Scientist: The target is a Nif11 domain-containing protein from Spirochaetota: MNNAKDFITKIQTDSSFRISLYEYDKKNDLFDFLKESGYSFTEIELENTLNQMLTRCQYQEIGEQLETIKIWWNMLLM

The starting nanobody binder, numbered sequentially along its chain, is: QVQLVESGGGLVQAGGSLRLSCAASGSDISKAITGWYRQAPGKQRELVAAIFPAGRTYYADSVKGRFTLSRDNAKNTVYLQMNSLKPEDTAVYYCNVNYEGFYWGQGTQVTVSS

The predicted pose of the binder on its target:
Amino acid sequence: MNNAKDFITKIQTDSSFRISLYEYDKKNDLFDFLKESGYSFTEIELENTLNQMLTRCQYQEIGEQLETIKIWWNMLLM
Amino acid sequence: QVQLVESGGGLVQAGGSLRLSCAASGSDISKAITGWYRQAPGKQRELVAAIFPAGRTYYADSVKGRFTLSRDNAKNTVYLQMNSLKPEDTAVYYCNVNYEGFYWGQGTQVTVSS
Repeated sequence: MNNAKDFITKIQTDSSFRISLYEYDKKNDLFDFLKESGYSFTEIELENTLNQMLTRCQYQEIGEQLETIKIWWNMLLM
Repeated sequence: QVQLVESGGGLVQAGGSLRLSCAASGSDISKAITGWYRQAPGKQRELVAAIFPAGRTYYADSVKGRFTLSRDNAKNTVYLQMNSLKPEDTAVYYCNVNYEGFYWGQGTQVTVSS
């Protein structure tokens, strides 16, 4: 089972995967896709993981990308 | 190759308006997260506004109600309408496109005099 960090890392390293996520408008639809794709994590786990990665980040552009993922997630509908 | 050409910056009095444009080539902005960052001297670059492929927009709290981000997919261009400008809005404004890569314009200076 892939956790929240595996999900964020996949977004960072696989542009096709990342682009496919931009088509989602609702968190429930996205979570259904992620479960079918082998991911298992809660919204709280995702938020905590993003915050930990942002705190440890050494590079400005990587931190900006992580902030964009966080904003994108928070803009999705339920 | 992705190119971003920013325009519309300049000097304006407080309370005035400016419209920034970012014309993209080599990337379809309708499928990307597109927006504007700004960086004032001595400060970290901050996200000002972004539009997502689904059409939702994000605004930083400091600009909500004053700035409007829009996208013209036919021209592959994003706009930032900046109204009720304050001296605190003075910064270099950077267009950003987030898609298969992360692309930046060269920046356009906005200066708001009191």

Structures and binding outcomes alike are computed predictions, not measurements.

The first round is Asn98→Thr + Glu100→Asp, in CDR3. Asn98 hydrogen-bonds to target Tyr22, and Glu100's backbone to target Arg18. Is this variant a poorer binder than the parent sequence?

Colleague: Yes, it is predicted to be poorer. Asp100 keeps the backbone bond, but Thr98 only grazes target Tyr22 and Thr68. The lost hydrogen bond may be the cost.

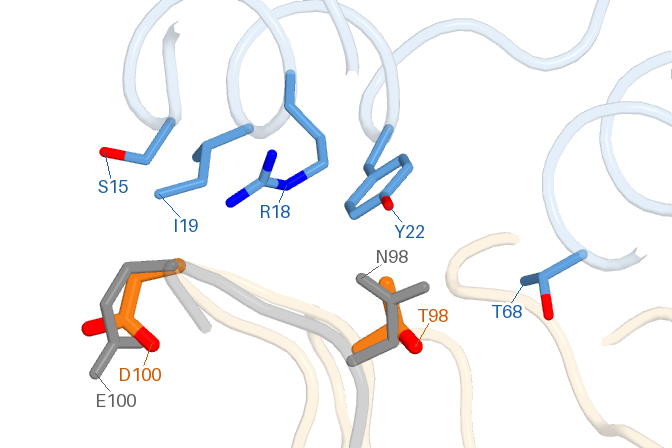
Asn98→Thr + Glu100→Asp, with old side chains gray, new ones orange, and target residues, including Arg18 and Tyr22, blue. The close-ups each come from a single predicted structure, whose polar contacts are dashed; a bond that most other predictions lack is treated as absent in the text.

Scientist: In CDR2, Phe52 lies against target Ile71, Trp72 and Met75, and Tyr58 against Ile71 and Met75. Does binding get worse or better with Phe52→Arg + Tyr58→Gln?

Colleague: Much worse, the prediction says. The binder shifts, with Arg52 reaching target Asp25 and the Tyr24 backbone, while Gln58 keeps Met75. A charge at 52 probably suits that hydrophobic patch poorly.

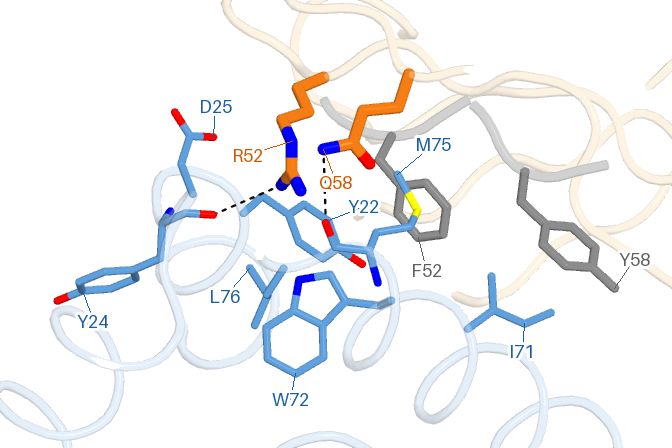
Phe52→Arg + Tyr58→Gln near target Asp25, Trp72 and Met75.

Scientist: Is binding preserved, improved or reduced following Tyr58→Arg + Glu100→Ser, replacing the ring on target Ile71 and Met75 and a backbone partner of Arg18?

Colleague: Greatly reduced, as modelled. Ser100 keeps its bond, but Arg58 engages target Asp25 and Met78. The pose moves and binder Tyr37 loses target Glu64 and Thr68, which may outweigh the new salt bridge.

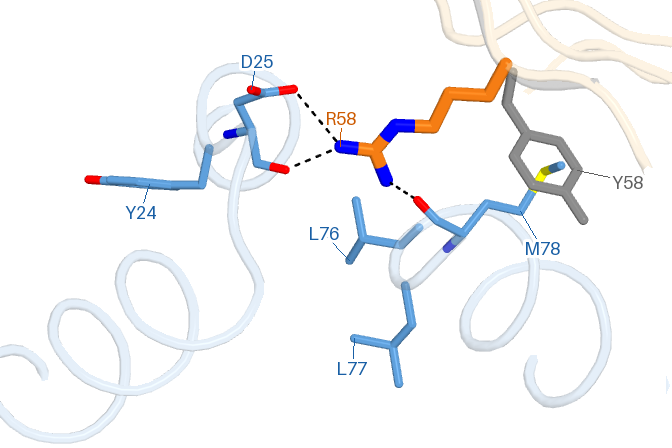
Tyr58→Arg near target Asp25 and Met78, with the old binder overlaid on the new pose.

Scientist: Ile33 in CDR1 touches target Tyr22 and Thr68, while Ala54 in CDR2 skims Asp25. Does Ile33→Ala + Ala54→Phe reduce affinity?

Colleague: No, predicted affinity stays about level. Phe54 covers target Asp25, Trp72, Met75 and Leu76, while Ala33 loses Thr68. Gain and loss may cancel, and the parent sequence stays.

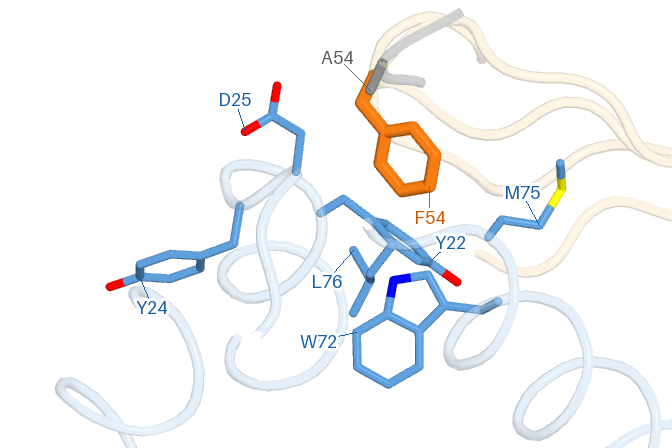
Ala54→Phe beside target Asp25, Trp72, Met75 and Leu76.

Scientist: Phe52 sits on the target's hydrophobic patch, and CDR3's Phe102 on its Arg18 and Gln65. Before I order Phe52→Tyr + Phe102→Tyr, does it hurt binding?

Colleague: Yes, predicted binding suffers. Tyr52 bonds to target Trp72's backbone but leaves Ile71, and Tyr102 leaves Arg18. Accommodating the hydroxyls may cost useful packing.

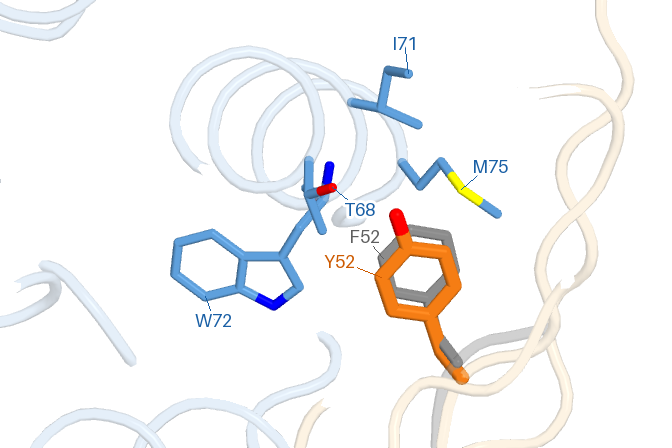
Phe52→Tyr beside target Ile71, Trp72 and Met75.

Scientist: Pro53 rests on target Tyr22, and Phe102 on Arg18 and Gln65. Is the Pro53→Ala + Phe102→Leu variant a poorer binder?

Colleague: Yes, poorer in the model. Ala53 still meets target Tyr22, but Leu102 only brushes Glu61, suggesting that leucine cannot fill the ring's place.

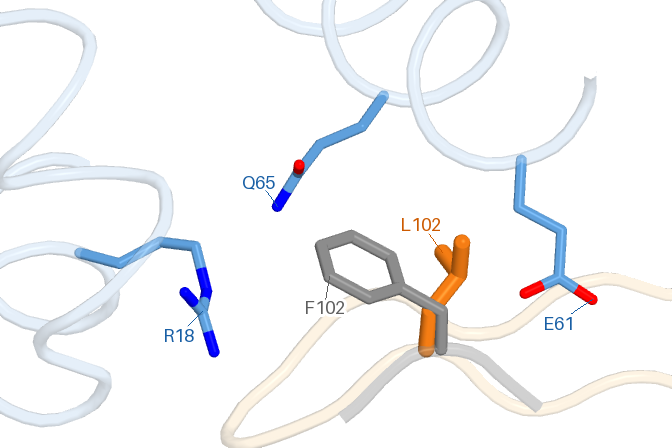
Phe102→Leu near target Arg18, Glu61 and Gln65.

Scientist: Arg56 salt-bridges to target Asp25, bonds to Met75's backbone and touches Met75 and Leu77, beside Phe52's patch. Is binding worse or better with Phe52→Tyr + Arg56→His?

Colleague: Far worse, by prediction. Tyr52 trades target Ile71 for Leu76, and His56 hardly reaches Asp25. Shorter and mostly neutral, histidine probably cannot sustain arginine's network.

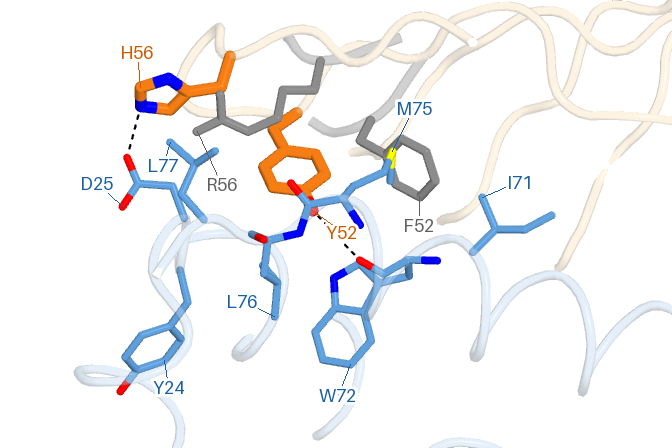
Phe52→Tyr + Arg56→His near target Asp25, Met75 and Leu77.

Scientist: What happens to binding following Phe52→Trp + Ala54→Leu, enlarging the residues on the target's hydrophobic patch and near its Asp25?

Colleague: It is predicted to be roughly preserved. Trp52 keeps target Ile71, Trp72 and Met75, so a larger ring seems tolerated. Leu54 adds packing on Glu23 and Asp25, but contacts slip elsewhere, and neither swap is kept.

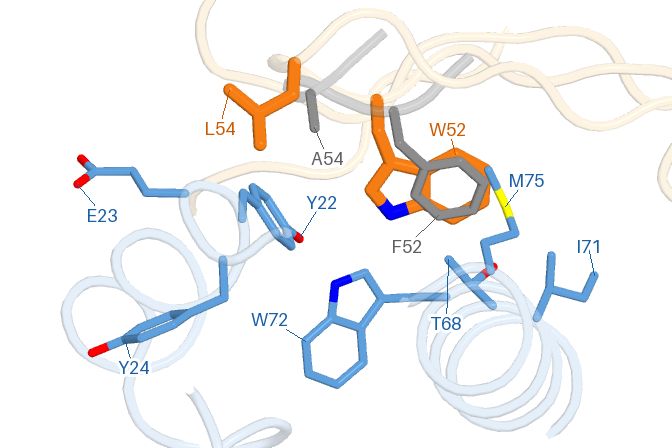
Phe52→Trp + Ala54→Leu near target Glu23, Trp72 and Met75.

Scientist: Lys31 in CDR1 grazes target Tyr22, where Pro53 rests. Does Lys31→Arg + Pro53→Val reduce affinity?

Colleague: No, it raises predicted affinity, and this becomes the parent sequence. Arg31 salt-bridges to target Glu23 while Val53 keeps Tyr22. The charge pair plausibly helps, though neither swap is tested alone.

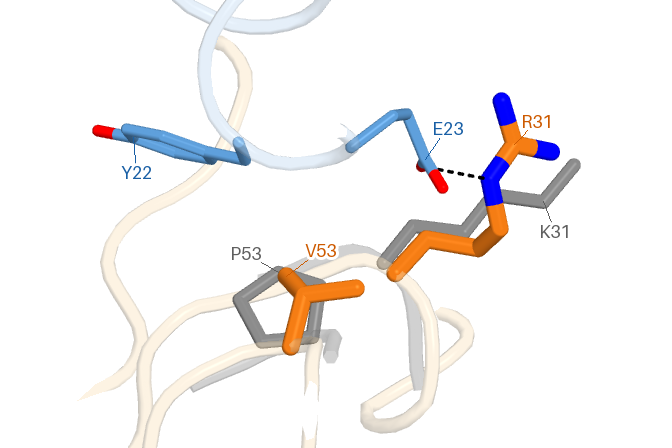
Lys31→Arg + Pro53→Val beside target Tyr22 and Glu23.

Scientist: Arg31 now holds target Glu23. Tyr99 in CDR3 touches target Ile19 and bonds through its backbone to Arg18. Before I order Arg31→Gly + Tyr99→Phe, does it hurt?

Colleague: Yes, modelled binding suffers badly. Gly31 has no lasting contact, and Phe99 moves to target Thr68, Trp72 and Met75 as the binder repositions. Both the lost bridge and the shift could contribute.

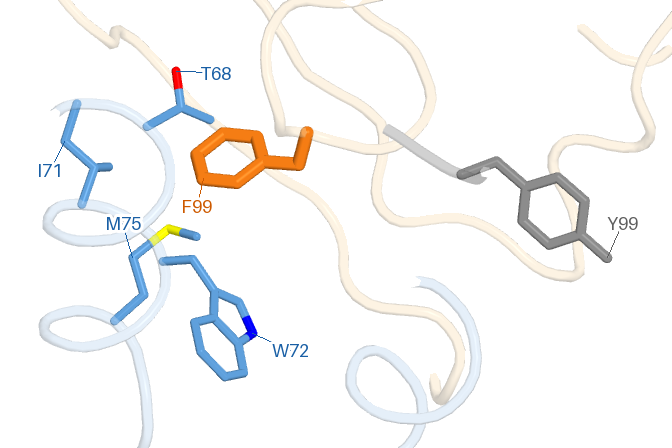
Tyr99→Phe near target Thr68, Trp72 and Met75, with the old binder overlaid on the new pose.

Scientist: Tyr58 now touches target Ile71, and Phe102 still meets Arg18 and Gln65. Is Tyr58→Met + Phe102→Met a poorer binder?

Colleague: Yes, predicted to be far poorer. The model finds no reliable placement for it, so contacts cannot explain the result.

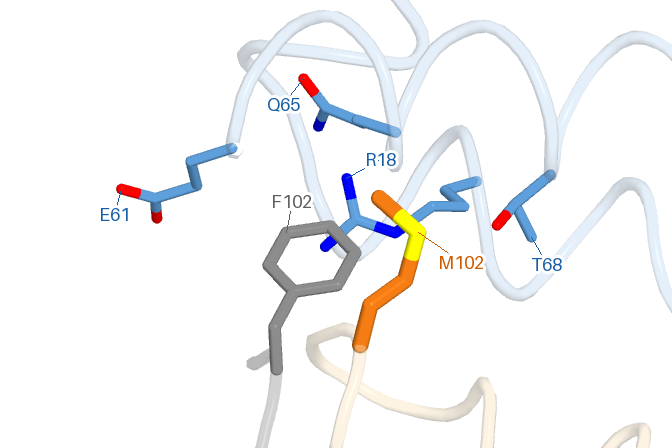
Phe102→Met with target Arg18, Glu61, Gln65 and Thr68.

Scientist: Val53 leans on target Tyr22, and Asn98 hydrogen-bonds to it. Does binding get worse or better with Val53→Pro + Asn98→Asp?

Colleague: Worse is the expectation. Both keep target Tyr22, and Asp98 adds a salt bridge to Arg18, though binder Glu100 loses its bond there. These contacts don't clearly explain the drop.

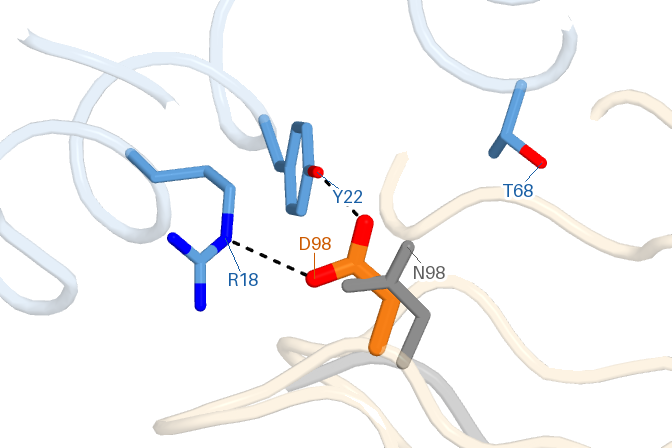
Asn98→Asp near target Arg18, Tyr22 and Thr68.

Scientist: With Val53 on target Tyr22, and Tyr99 on Ile19 and Arg18, is binding preserved, improved or reduced following Val53→Lys + Tyr99→Gly?

Colleague: Improved, as computed, so both swaps enter the parent sequence. Lys53 salt-bridges to target Glu23, and Gly99 keeps the backbone bond to Arg18, which needs no side chain. Binder Ile33 also gains target Trp72. Charge pairing and a freer loop may both help.

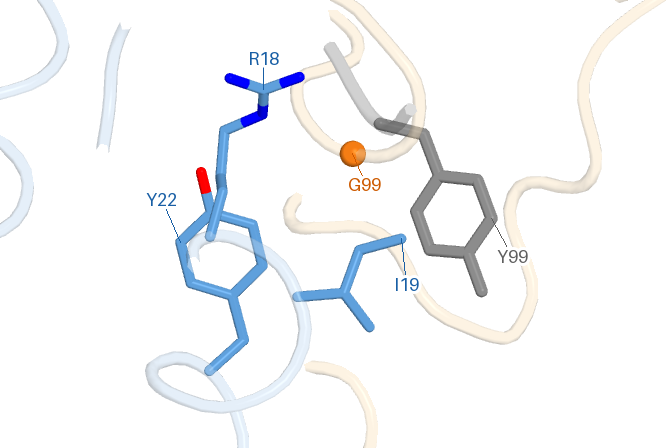
Tyr99→Gly beside target Arg18, Ile19 and Tyr22.

Scientist: Here Tyr58 touches target Met75, and Phe102 nestles among Gln12, Arg18, Gln65 and Ile69. Does Tyr58→His + Phe102→Ile reduce affinity?

Colleague: Yes, predicted affinity falls sharply. His58 keeps target Met75, but Ile102 sits on Glu64, Gln65 and Thr68. A branched chain probably cannot reach where the flat ring does.

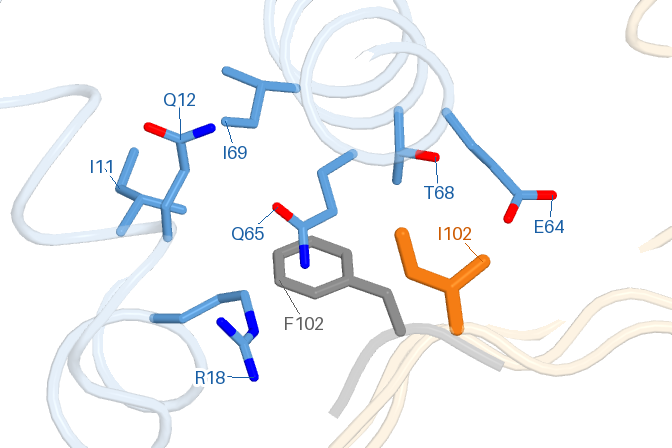
Phe102→Ile among target Gln12, Arg18, Glu64, Gln65 and Ile69.

Scientist: Phe52 now covers target Trp72 and Met75, while Arg56 holds Asp25, Leu77 and Met75's backbone. Before I order Phe52→Tyr + Arg56→Lys, does it hurt?

Colleague: Yes, severely, in the prediction. Tyr52 keeps only target Met75. Lys56 retains the backbone bond but loses Asp25 and Leu77, suggesting that charge alone cannot replace arginine's forked end.

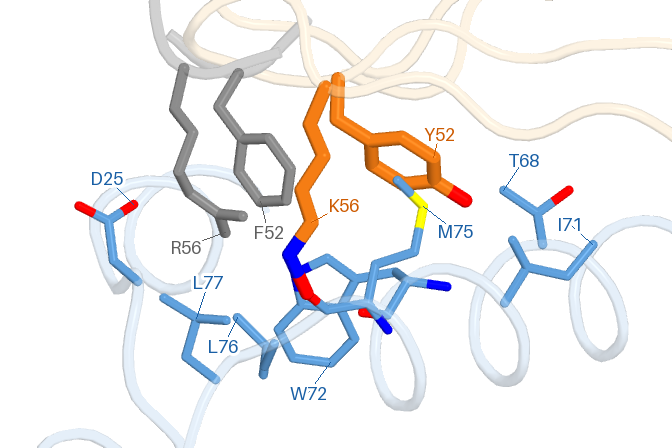
Phe52→Tyr + Arg56→Lys near target Asp25, Trp72, Met75 and Leu77.

Scientist: Phe52 and Tyr58 share target Met75, with Phe52 also on Trp72. Is Phe52→Met + Tyr58→Gln a poorer binder than the parent sequence?

Colleague: No, it is predicted to be better, and is carried forward. The contact partners are unchanged, so they don't explain the gain. Gln58 also accompanies the unfavorable Arg52, hinting that 52 needs to be nonpolar, although the parent sequences differ.

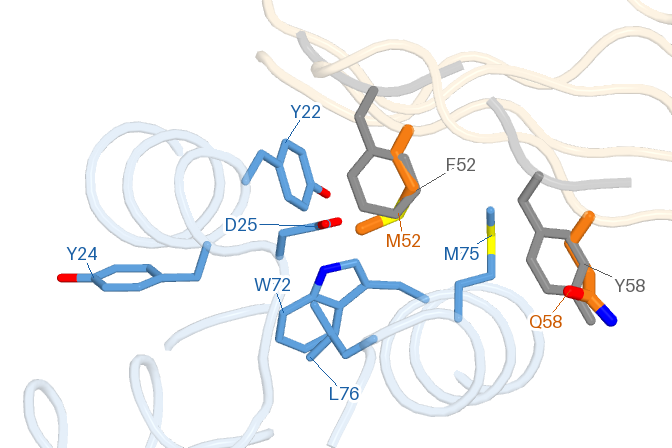
Phe52→Met + Tyr58→Gln near target Trp72 and Met75.

Scientist: Asn98 now hydrogen-bonds to target Thr68, and Glu100 skims Ser15, Arg18 and Ile19. Is binding worse or better with Asn98→Leu + Glu100→Asp?

Colleague: Much worse, as modelled. Leu98 contacts target Arg18, Tyr22, Thr68 and Trp72, and Asp100's backbone bonds to Arg18. But the Thr68 hydrogen bond disappears and binder Met52 leaves Trp72, so the added contacts may displace more useful ones.

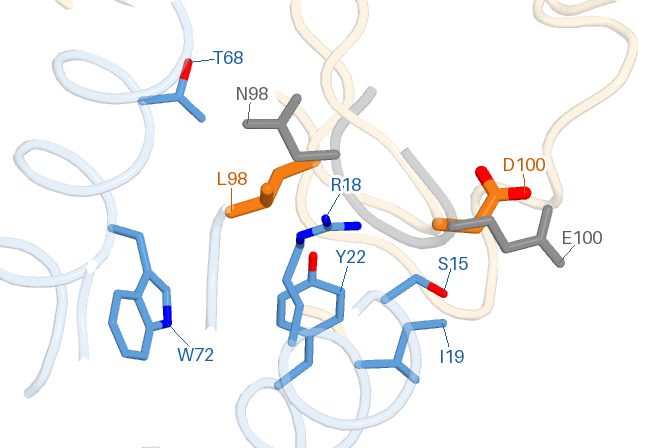
Asn98→Leu + Glu100→Asp near target Arg18, Tyr22, Thr68 and Trp72.

Scientist: Which design is best overall?

Colleague: The one carrying Lys31→Arg + Phe52→Met + Pro53→Lys + Tyr58→Gln + Tyr99→Gly, predicted to bind far better than the start, with a confidently modelled interface: QVQLVESGGGLVQAGGSLRLSCAASGSDISRAITGWYRQAPGKQRELVAAIMKAGRTQYADSVKGRFTLSRDNAKNTVYLQMNSLKPEDTAVYYCNVNGEGFYWGQGTQVTVSS

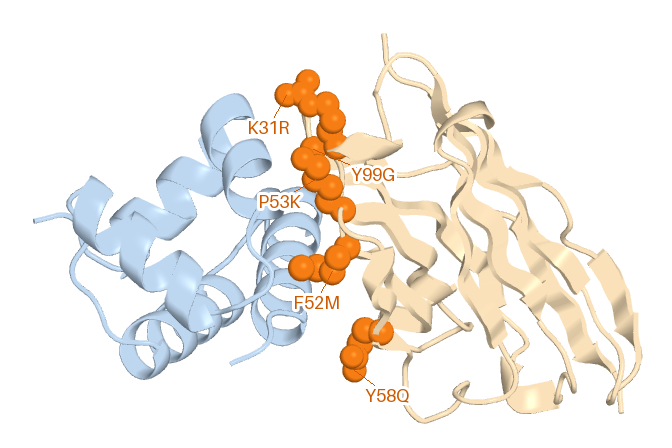
The final complex, with the target pale blue, the binder pale orange and side chains that differ from the start as orange spheres.

Scientist: So what does this target want from a binder?

Colleague: The swaps all come in pairs, so each position's preference is an inference. The predictions favor positive side chains facing the target's acidic stretch: Lys53 at Glu23 and Arg56 at Asp25. Binder Arg31 ends up against target Ile19.

They favor nonpolar packing nearby, with binder Met52 on target Trp72 and Met75, and Ile33 on Tyr22 and Trp72. Glutamine suffices at binder position 58 alongside Met52. The framework's Tyr37, Arg45, Leu47 and Trp104, never varied, line the target helix at Glu64, Thr68 and Ile71.

In CDR3, they favor a neutral Asn98 bonding to target Thr68, a backbone bond from Gly99 to Arg18, and Phe102's ring among target Ile11, Gln12, Arg18, Gln65 and Ile69. They disfavor replacing binder Arg56, Asn98 or Phe102, putting arginine or tyrosine at 52, and gaining contacts at the price of a shifted pose.